# Antibody variants against Bdellovibrio ferrous iron transport protein A

A phenylalanine on a beta strand, with leucines on its own and neighboring strands, marks this site on the putative ferrous iron transport protein A of Bdellovibrio. The binder is an antibody Fv whose heavy and light chains both reach that ring. All structures and binding outcomes here come from computation, and none has been measured.

Target sequence: MNLHDMTIKSGQSVEITGFAGEDVLRERLHEMGLRVGSIITILGKAPFGGPLLIRFNTSFLALRKEEASCALVMLK

Starting design: VH: EVQLVQSGAEVKKPGSSVKVSCKASGGGSDDYTVSWVRQAPGQGLEWMGGIFVTWELPNYAQKFQGRVTITADESTSTAYMELSSLRSEDTAVYYCARDPIETGRKPATEHSWGQGTLVTVSS VL: NFMLTQPHSVSESPGKTVTISCTRSSGSMDPNLVYWYQQRPGSAPTTVIYRGDFRASGVPDRFSGSIDSSSNSASLTISGLKTEDEADYYCQSIDLNKLIWVFGGGTKLTVL

The predicted pose of the binder on its target:
């Protein structure tokens, strides 16, 4: 299940279990500090394929649809 | 170079409401927060609340919960703060501040502050 | 919620160095969540330091921020003081669990 396609309630935490998709997009997620085992909190999703707002460690991150699709996750 | 322009000063009676606007020019493609901070005469800065604009997600300081409503209209690049049940203690300059949301490893660079809006609550 | 405590005022002569402290009352001060603002009389605040030790654009390099986790505090240091540095200075941090901002009480800097 990837971070973009799942119906996730605001405030839910997920764990990153893997990465898939294009190398350049996976590298951008890694540059943001995201790794397998990272716990992230979903704060909201903008309409019409807009960005996903997450909290990770001390940062708020806006992930575009393409970036979120590369993150494989499970509910915590 | 984002510039924030706030609505003009207001004089209000106790028990009424005030709605202050904060319009941004420039900076248009980034996602951001808008915070509302007030400063009573001779006092320090007090955070009232803010909003994650693209997601329309407000959050409020506990002191103002139930009295403050923060909204945004992304199409006009304008945020609003409404404070109800005004008291004389609410006399203050109300500031908006904009902070970009991070999209990479590097922290956001700087806030932009509005010029302030004086709200006077008097009988 | 936590509080941020600053000295009420500090003063120093032109050309000297001053340090303004900001101590967090409970929970650990996170170096990535500390901001410093300058407010001159009659003006809106402006950002001086963000995320602990990064200078905002246009801020002279004589301004610096630091974090001391052992004392649970942040510091703003201004070297080579100029009369134009006379202002109020506020620290601010964020409680990420509650998504709230917390300001320090502010420090009035006088340059004599």
């Amino acid at each position: 299940m990837n971070l973009h396609d799942m119906t996730i309630k605001s405030g839910q935490s997920v764990e990153i279990t893997g990465f898939a998709g294009e190398d350049v997009l996976r590298e951008r997620l890694h540059e943001m500090g995201l790794r397998v085992g990272s716990i992230i909190t979903i704060l909201g999703k903008a309409p019409f394929g807009g960005p996903l707002l997450i909290r990770f460690n001390t940062s708020f991150l806006a992930l575009r649809k393409e970036e979120a699709s590369c993150a494989l996750v499970m509910l915590k | 170079e984002v510039q924030l322009v706030q609505s003009g000063a207001e004089v209000k009676k106790p028990g009424s409401s005030v709605k202050v606007s904060c319009k941004a020019s420039g900076g248009g493609s980034d996602d951001y927060t808008v915070s509302w901070v007030r400063q009573a005469p001779g006092q320090g800065l007090e955070w009232m609340g803010g909003i994650f604009v693209t997601w329309e997600l407000p959050n409020y300081a506990q002191k103002f919960q139930g009295r403050v409503t923060i909204t945004a209209d992304e199409s006009t690049s304008t945020a609003y703060m409404e404070l109800s049940s005004l008291r004389s203690e609410d006399t203050a300059v109300y500031y908006c501040a904009r902070d970009p949301i991070e999209t990479g490893r590097k922290p956001a660079t700087e806030h932009s502050w509005g010029q302030g809006t004086l709200v006077t609550v008097s009988s | 919620n936590f509080m941020l405590t600053q000295p009420h005022s500090v003063s120093e002569s032109p050309g000297k160095t001053v340090t303004i402290s900001c101590t967090r009352s409970s929970g650990s001060m996170d170096p990535n969540l500390v901001y410093w603002y300058q407010q001159r009389p009659g003006s809106a605040p402006t950002t001086v330091i963000y995320r602990g030790d990064f200078r905002a654009s246009g801020v002279p390099d004589r301004f610096s921020g630091s974090i001391d986790s052992s004392s649970n505090s942040a510091s703003l240091t201004i070297s080579g003081l100029k009369t134009e540095d006379e202002a109020d200075y506020y620290c601010q941090s964020i409680d990420l669990n509650k998504l709230i901002w917390v300001f320090g009480g502010g420090t009035k800097l006088t340059v004599l």

Numbering runs sequentially along each chain and follows no antibody scheme. The phenylalanine is target F60. Each variant is made from and compared with the reference, the best design up to that point, which at first is the starting design.

## 1. Heavy R105K

Heavy R105K, in CDR-H3, leaves the prediction about where it was. The arginine rests against target E31, while the shorter lysine only grazes it. Both carry a positive charge, and the closer contact of arginine seems to add little. The change is not kept.

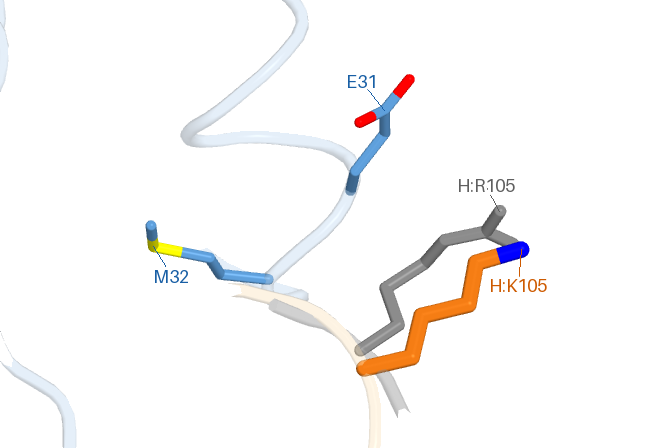
Heavy R105K beside target E31 and M32, with the old side chain in gray, the new one in orange and target residues in blue. Here and below, any dashes link polar atoms that lie close in one sampled model; the discussion ignores those that don't recur across predictions.

## 2. Heavy F52L

Heavy F52L, in CDR-H2, gives a far poorer predicted binder. The phenylalanine lies against target L53 and F60, a hydrophobic patch on the strands. With leucine, the calculation cannot place the antibody reliably, so there are no new contacts to interpret. Hydrophobic character alone appears insufficient, and the size or flat face of the ring probably matters.

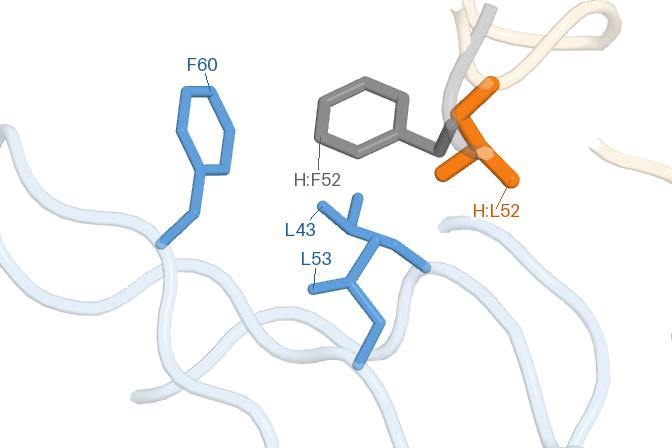
Heavy F52L with target L43, L53 and F60.

## 3. Heavy L57R

Heavy L57R, also in CDR-H2, comes out behind in the prediction. Leucine makes a nonpolar contact with target L43. Arginine instead forms hydrogen bonds to target S10 and the backbone of target L43. These apparently do not repay the lost hydrophobic contact and the cost of drawing a charged group partly out of water.

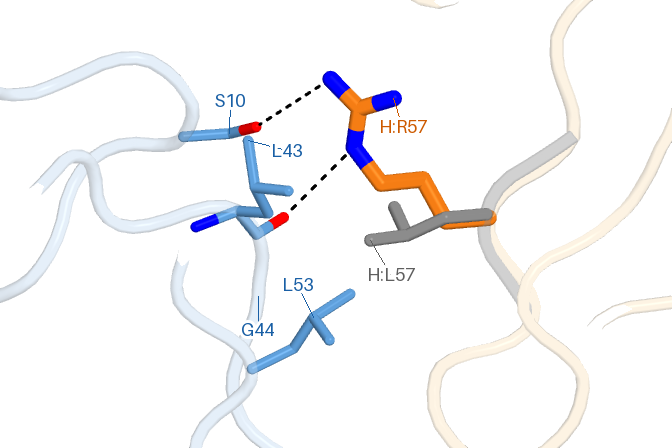
Heavy L57R among target S10, L43, G44 and L53.

## 4. Heavy F52Y

Heavy F52Y is strongly disfavored by the calculation. Tyrosine adds just a hydroxyl to the ring that meets target L53 and F60, yet no dependable model of the complex results. One plausible reading is a snug nonpolar space, which leucine fills poorly and which has no room or partner for a hydroxyl.

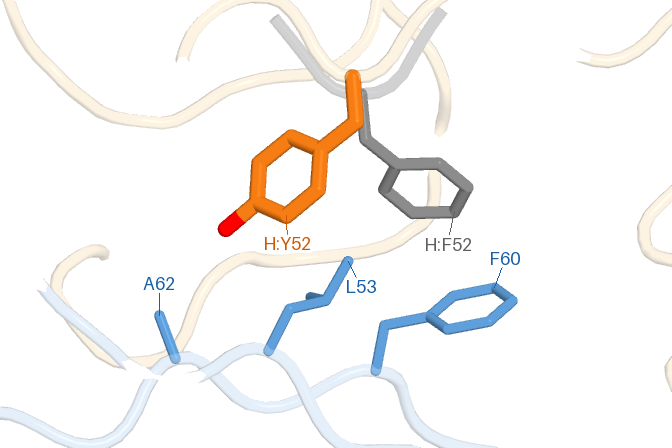
Heavy F52Y, overlaid on the reference pose, with target L53, F60 and A62.

## 5. Heavy E102L

Heavy E102L, in CDR-H3, brings neither a predicted gain nor a loss. The glutamate hydrogen-bonds to target S59, leans on target L61 and shares a backbone-to-backbone hydrogen bond with target A62. Leucine has only slight contact with target F60, L61 and A62. The contacts do not explain why giving up those bonds costs so little. The reference keeps glutamate.

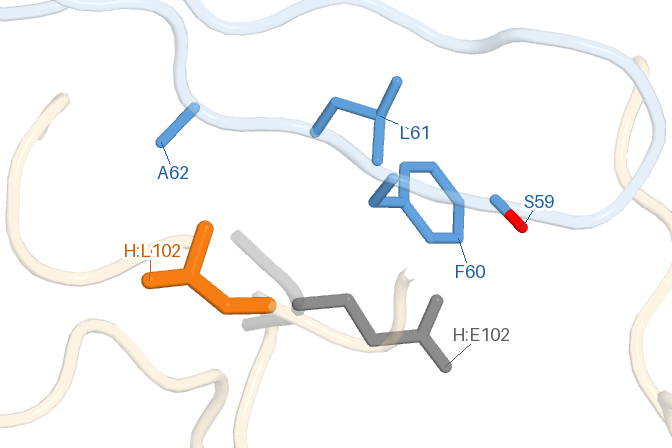
Heavy E102L along target S59, F60, L61 and A62.

## 6. Heavy W55Y

Heavy W55Y, in CDR-H2, is a predicted loss. Tryptophan spreads over target G44, K45, A46, P51, L52, L53 and A62, and hydrogen-bonds to the backbone of target P51. Tyrosine retains much of this footprint but gives up target G44, A62 and the hydrogen bond. The larger indole, with its NH donor, seems better suited to spanning these strands.

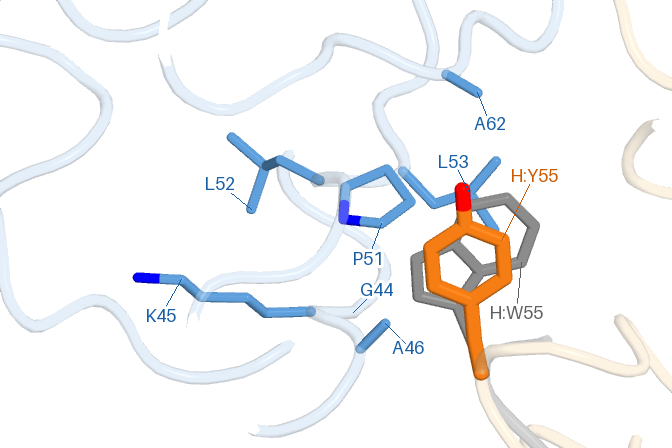
Heavy W55Y against target G44 to A46, P51 to L53, and A62.

## 7. Light L96I

Light L96I, in CDR-L3, comes out ahead in the prediction and becomes the reference. Leucine contacts target R55, T58 and F60, and its backbone hydrogen-bonds to target R55. Isoleucine preserves all of this except the contact with target T58, so no added contact accounts for the gain. Its beta-branched side chain may steady the loop or sit better beside target F60.

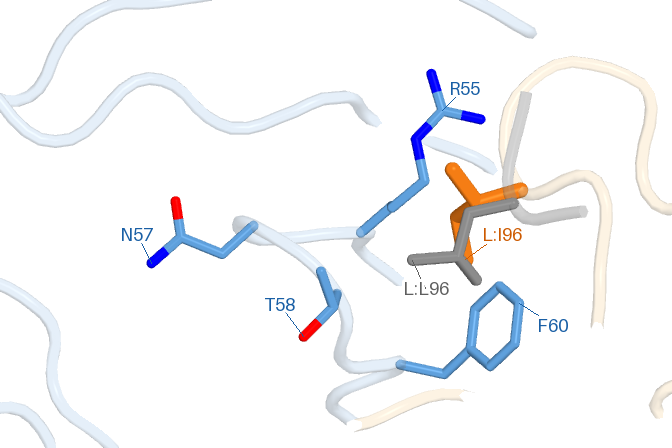
Light L96I with target R55, N57, T58 and F60.

## 8. Heavy L57K

Heavy L57K produces a large predicted loss. In the current reference, the leucine only brushes target L43, G44 and L53, but with lysine the antibody has no trustworthy placement. Together with the arginine result, this suggests that a long, positively charged side chain is a poor match for this nonpolar spot.

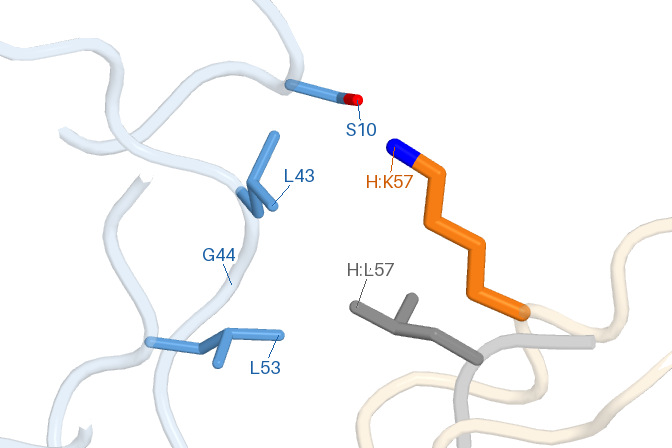
Heavy L57K, overlaid on the reference pose, with target S10, L43, G44 and L53.

## 9. Heavy T54M

With heavy T54M, in CDR-H2, the prediction stays roughly level. Threonine touches target P51, and the longer methionine reaches target A46 as well. Elsewhere, heavy R105 gains a contact with target R28. The extra contact may be offset by the cost of ordering a flexible side chain. Threonine stays in the reference.

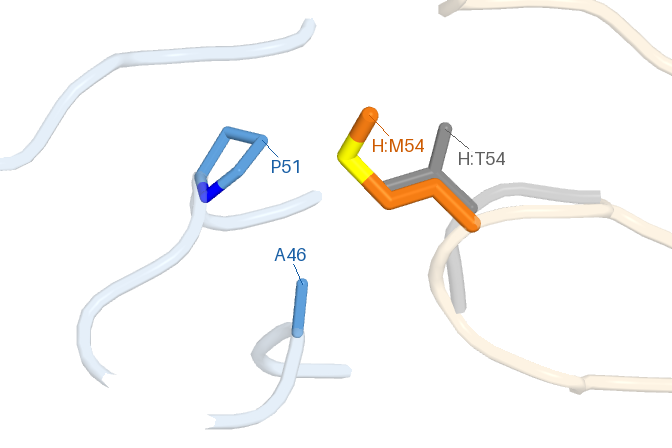
Heavy T54M next to target A46 and P51.

## 10. Heavy G104A

The calculation has no real preference between heavy G104A, in CDR-H3, and the reference. Glycine scarcely reaches target R28 and M32, both helix residues, whereas the alanine methyl settles against them. Meanwhile light W101 loses its contact with target F60. The two effects may cancel, and the change is not carried forward.

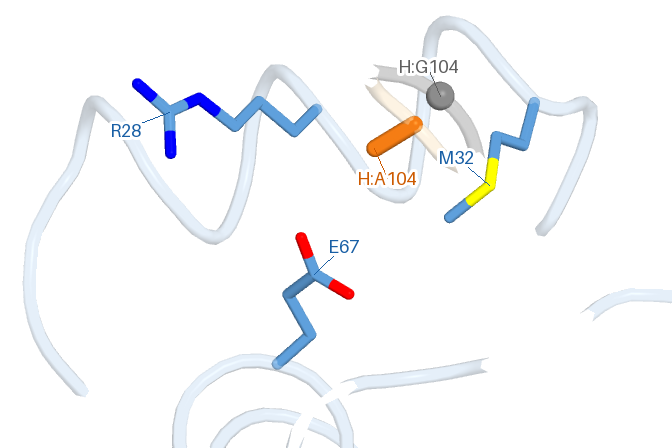
Heavy G104A facing target R28, M32 and E67.

## 11. Heavy W55Y

Heavy W55Y, now made in the presence of light I96, is again a poorer predicted binder. As before, tyrosine misses target G44 and A62 and the hydrogen bond to the backbone of target P51. In addition, heavy T54 loses touch with target P51, and heavy R105 comes near the like charge of target R28. A loss in both backgrounds supports a specific role for the indole.

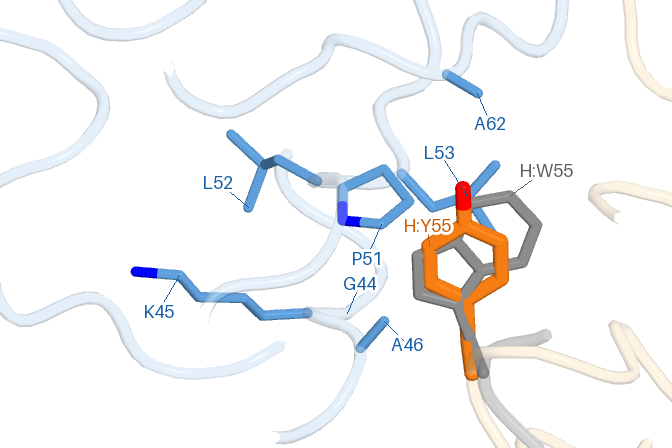
Heavy W55Y with target G44, K45, A46, P51, L52, L53 and A62.

## 12. Heavy L57A

Heavy L57A falls far behind in the prediction. Alanine removes most of a side chain that only skims target L43, G44 and L53, and the modelled complex becomes too uncertain to read. Such light contacts do not explain so large a loss. Leucine may also help to shape CDR-H2, which carries heavy F52 and W55.

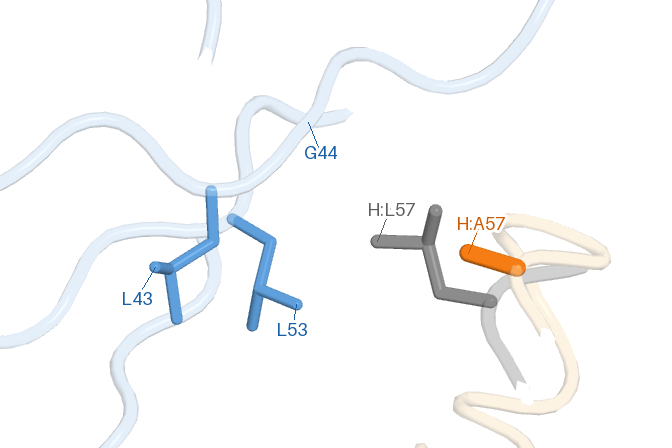
Heavy L57A near target L43, G44 and L53.

## 13. Heavy L57V

Heavy L57V is disfavored by the calculation. Of leucine's faint contacts with target L43, G44 and L53, valine retains only the first. It fares less badly than alanine, as expected if nonpolar bulk matters. Across the variants at this position, the preference appears to be for an uncharged side chain with the reach of leucine.

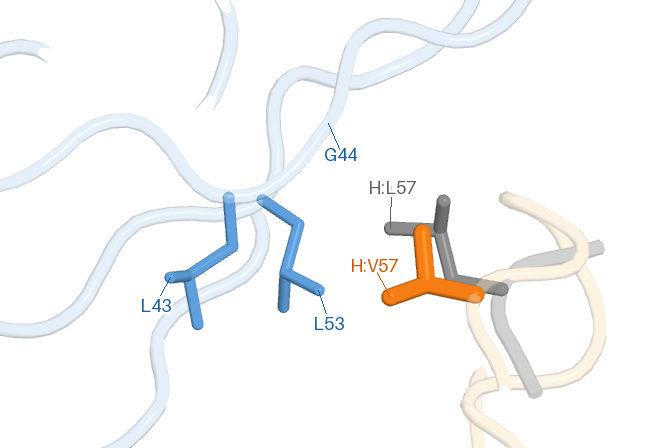
Heavy L57V beside target L43, G44 and L53.

## 14. Heavy H111T

Heavy H111T, in CDR-H3, is a better predicted binder and takes over as the reference. Neither histidine nor threonine makes a lasting contact with the target. The differences lie elsewhere: light N32 gains hydrogen bonds to target S59 and the backbone of target T58, while heavy R105 approaches the positive charge of target R28. The benefit is probably indirect, perhaps through a shift in the loop or in how the two chains sit together.

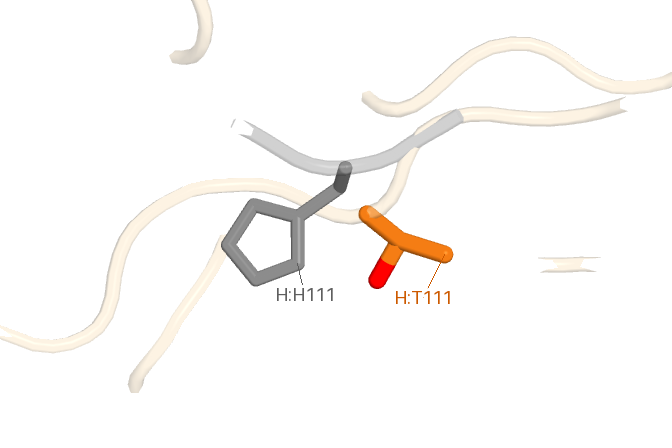
Heavy H111T, with no target residue near enough to be drawn.

## 15. Heavy G104P

Heavy G104P yields a predicted gain and is kept. Glycine makes only glancing contact with target R28, E31, M32, A62 and E67, while the proline ring nestles against target R28, M32, L63 and E67. Heavy R105 also moves clear of the like charge of target R28 and comes to rest against target R64. Proline offers more nonpolar surface than alanine and restricts the backbone further. Either could explain why it helps where alanine does not, although the two are tested on different references.

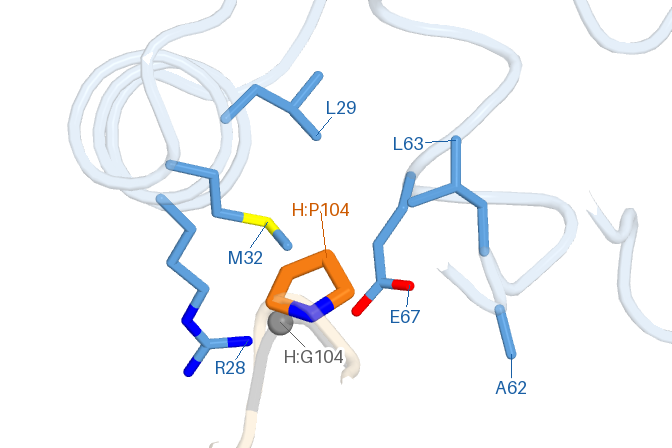
Heavy G104P among target R28, L29, M32, A62, L63 and E67.

## The resulting design

The best design overall is light L96I + heavy H111T + heavy G104P. It is a far better predicted binder than the starting design, and its interface is modelled with confidence.

Final design: VH: EVQLVQSGAEVKKPGSSVKVSCKASGGGSDDYTVSWVRQAPGQGLEWMGGIFVTWELPNYAQKFQGRVTITADESTSTAYMELSSLRSEDTAVYYCARDPIETPRKPATETSWGQGTLVTVSS VL: NFMLTQPHSVSESPGKTVTISCTRSSGSMDPNLVYWYQQRPGSAPTTVIYRGDFRASGVPDRFSGSIDSSSNSASLTISGLKTEDEADYYCQSIDINKLIWVFGGGTKLTVL

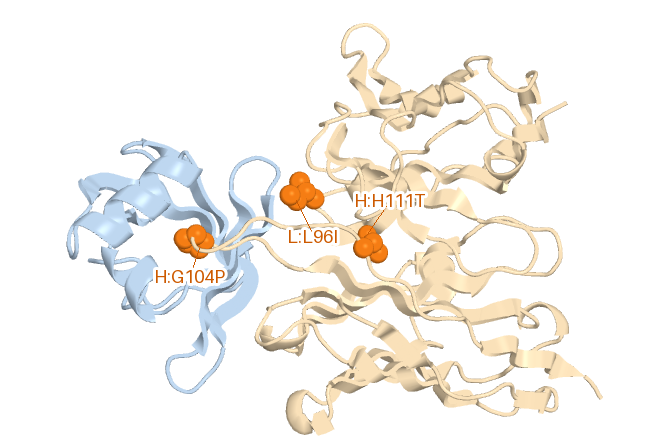
The whole final complex, with the target in pale blue, the binder in pale orange and the side chains that differ from the start as orange spheres.

## What this target wants from a binder

The predictions favor closely fitted nonpolar side chains over the strands around target L53 and F60. CDR-H2 carries much of this, with phenylalanine at heavy 52, tryptophan at heavy 55 for broad coverage and a hydrogen bond to the target backbone, and leucine at heavy 57. Isoleucine is preferred to leucine at light 96. Heavy I101, light L99 and light W101 also surround target F60, though no variant tests them.

At the edges, the calculation favors proline at heavy 104, against the target's helices, and threonine over histidine at heavy 111, away from the interface. In the final model, light D30 and N32 supply hydrogen bonds around target T58 and S59, and heavy R105 forms a salt bridge with target E67 despite lying near the like charge of target R64. Heavy 54, 102 and 105 each tolerate the one alternative tried in an earlier background.

The predictions argue against shrinking or hydroxylating heavy F52, replacing heavy W55 with tyrosine, and placing a shorter or positively charged side chain at heavy 57. New contacts alone do not ensure a predicted gain, and a residue that hardly meets the target can still matter greatly to the calculation.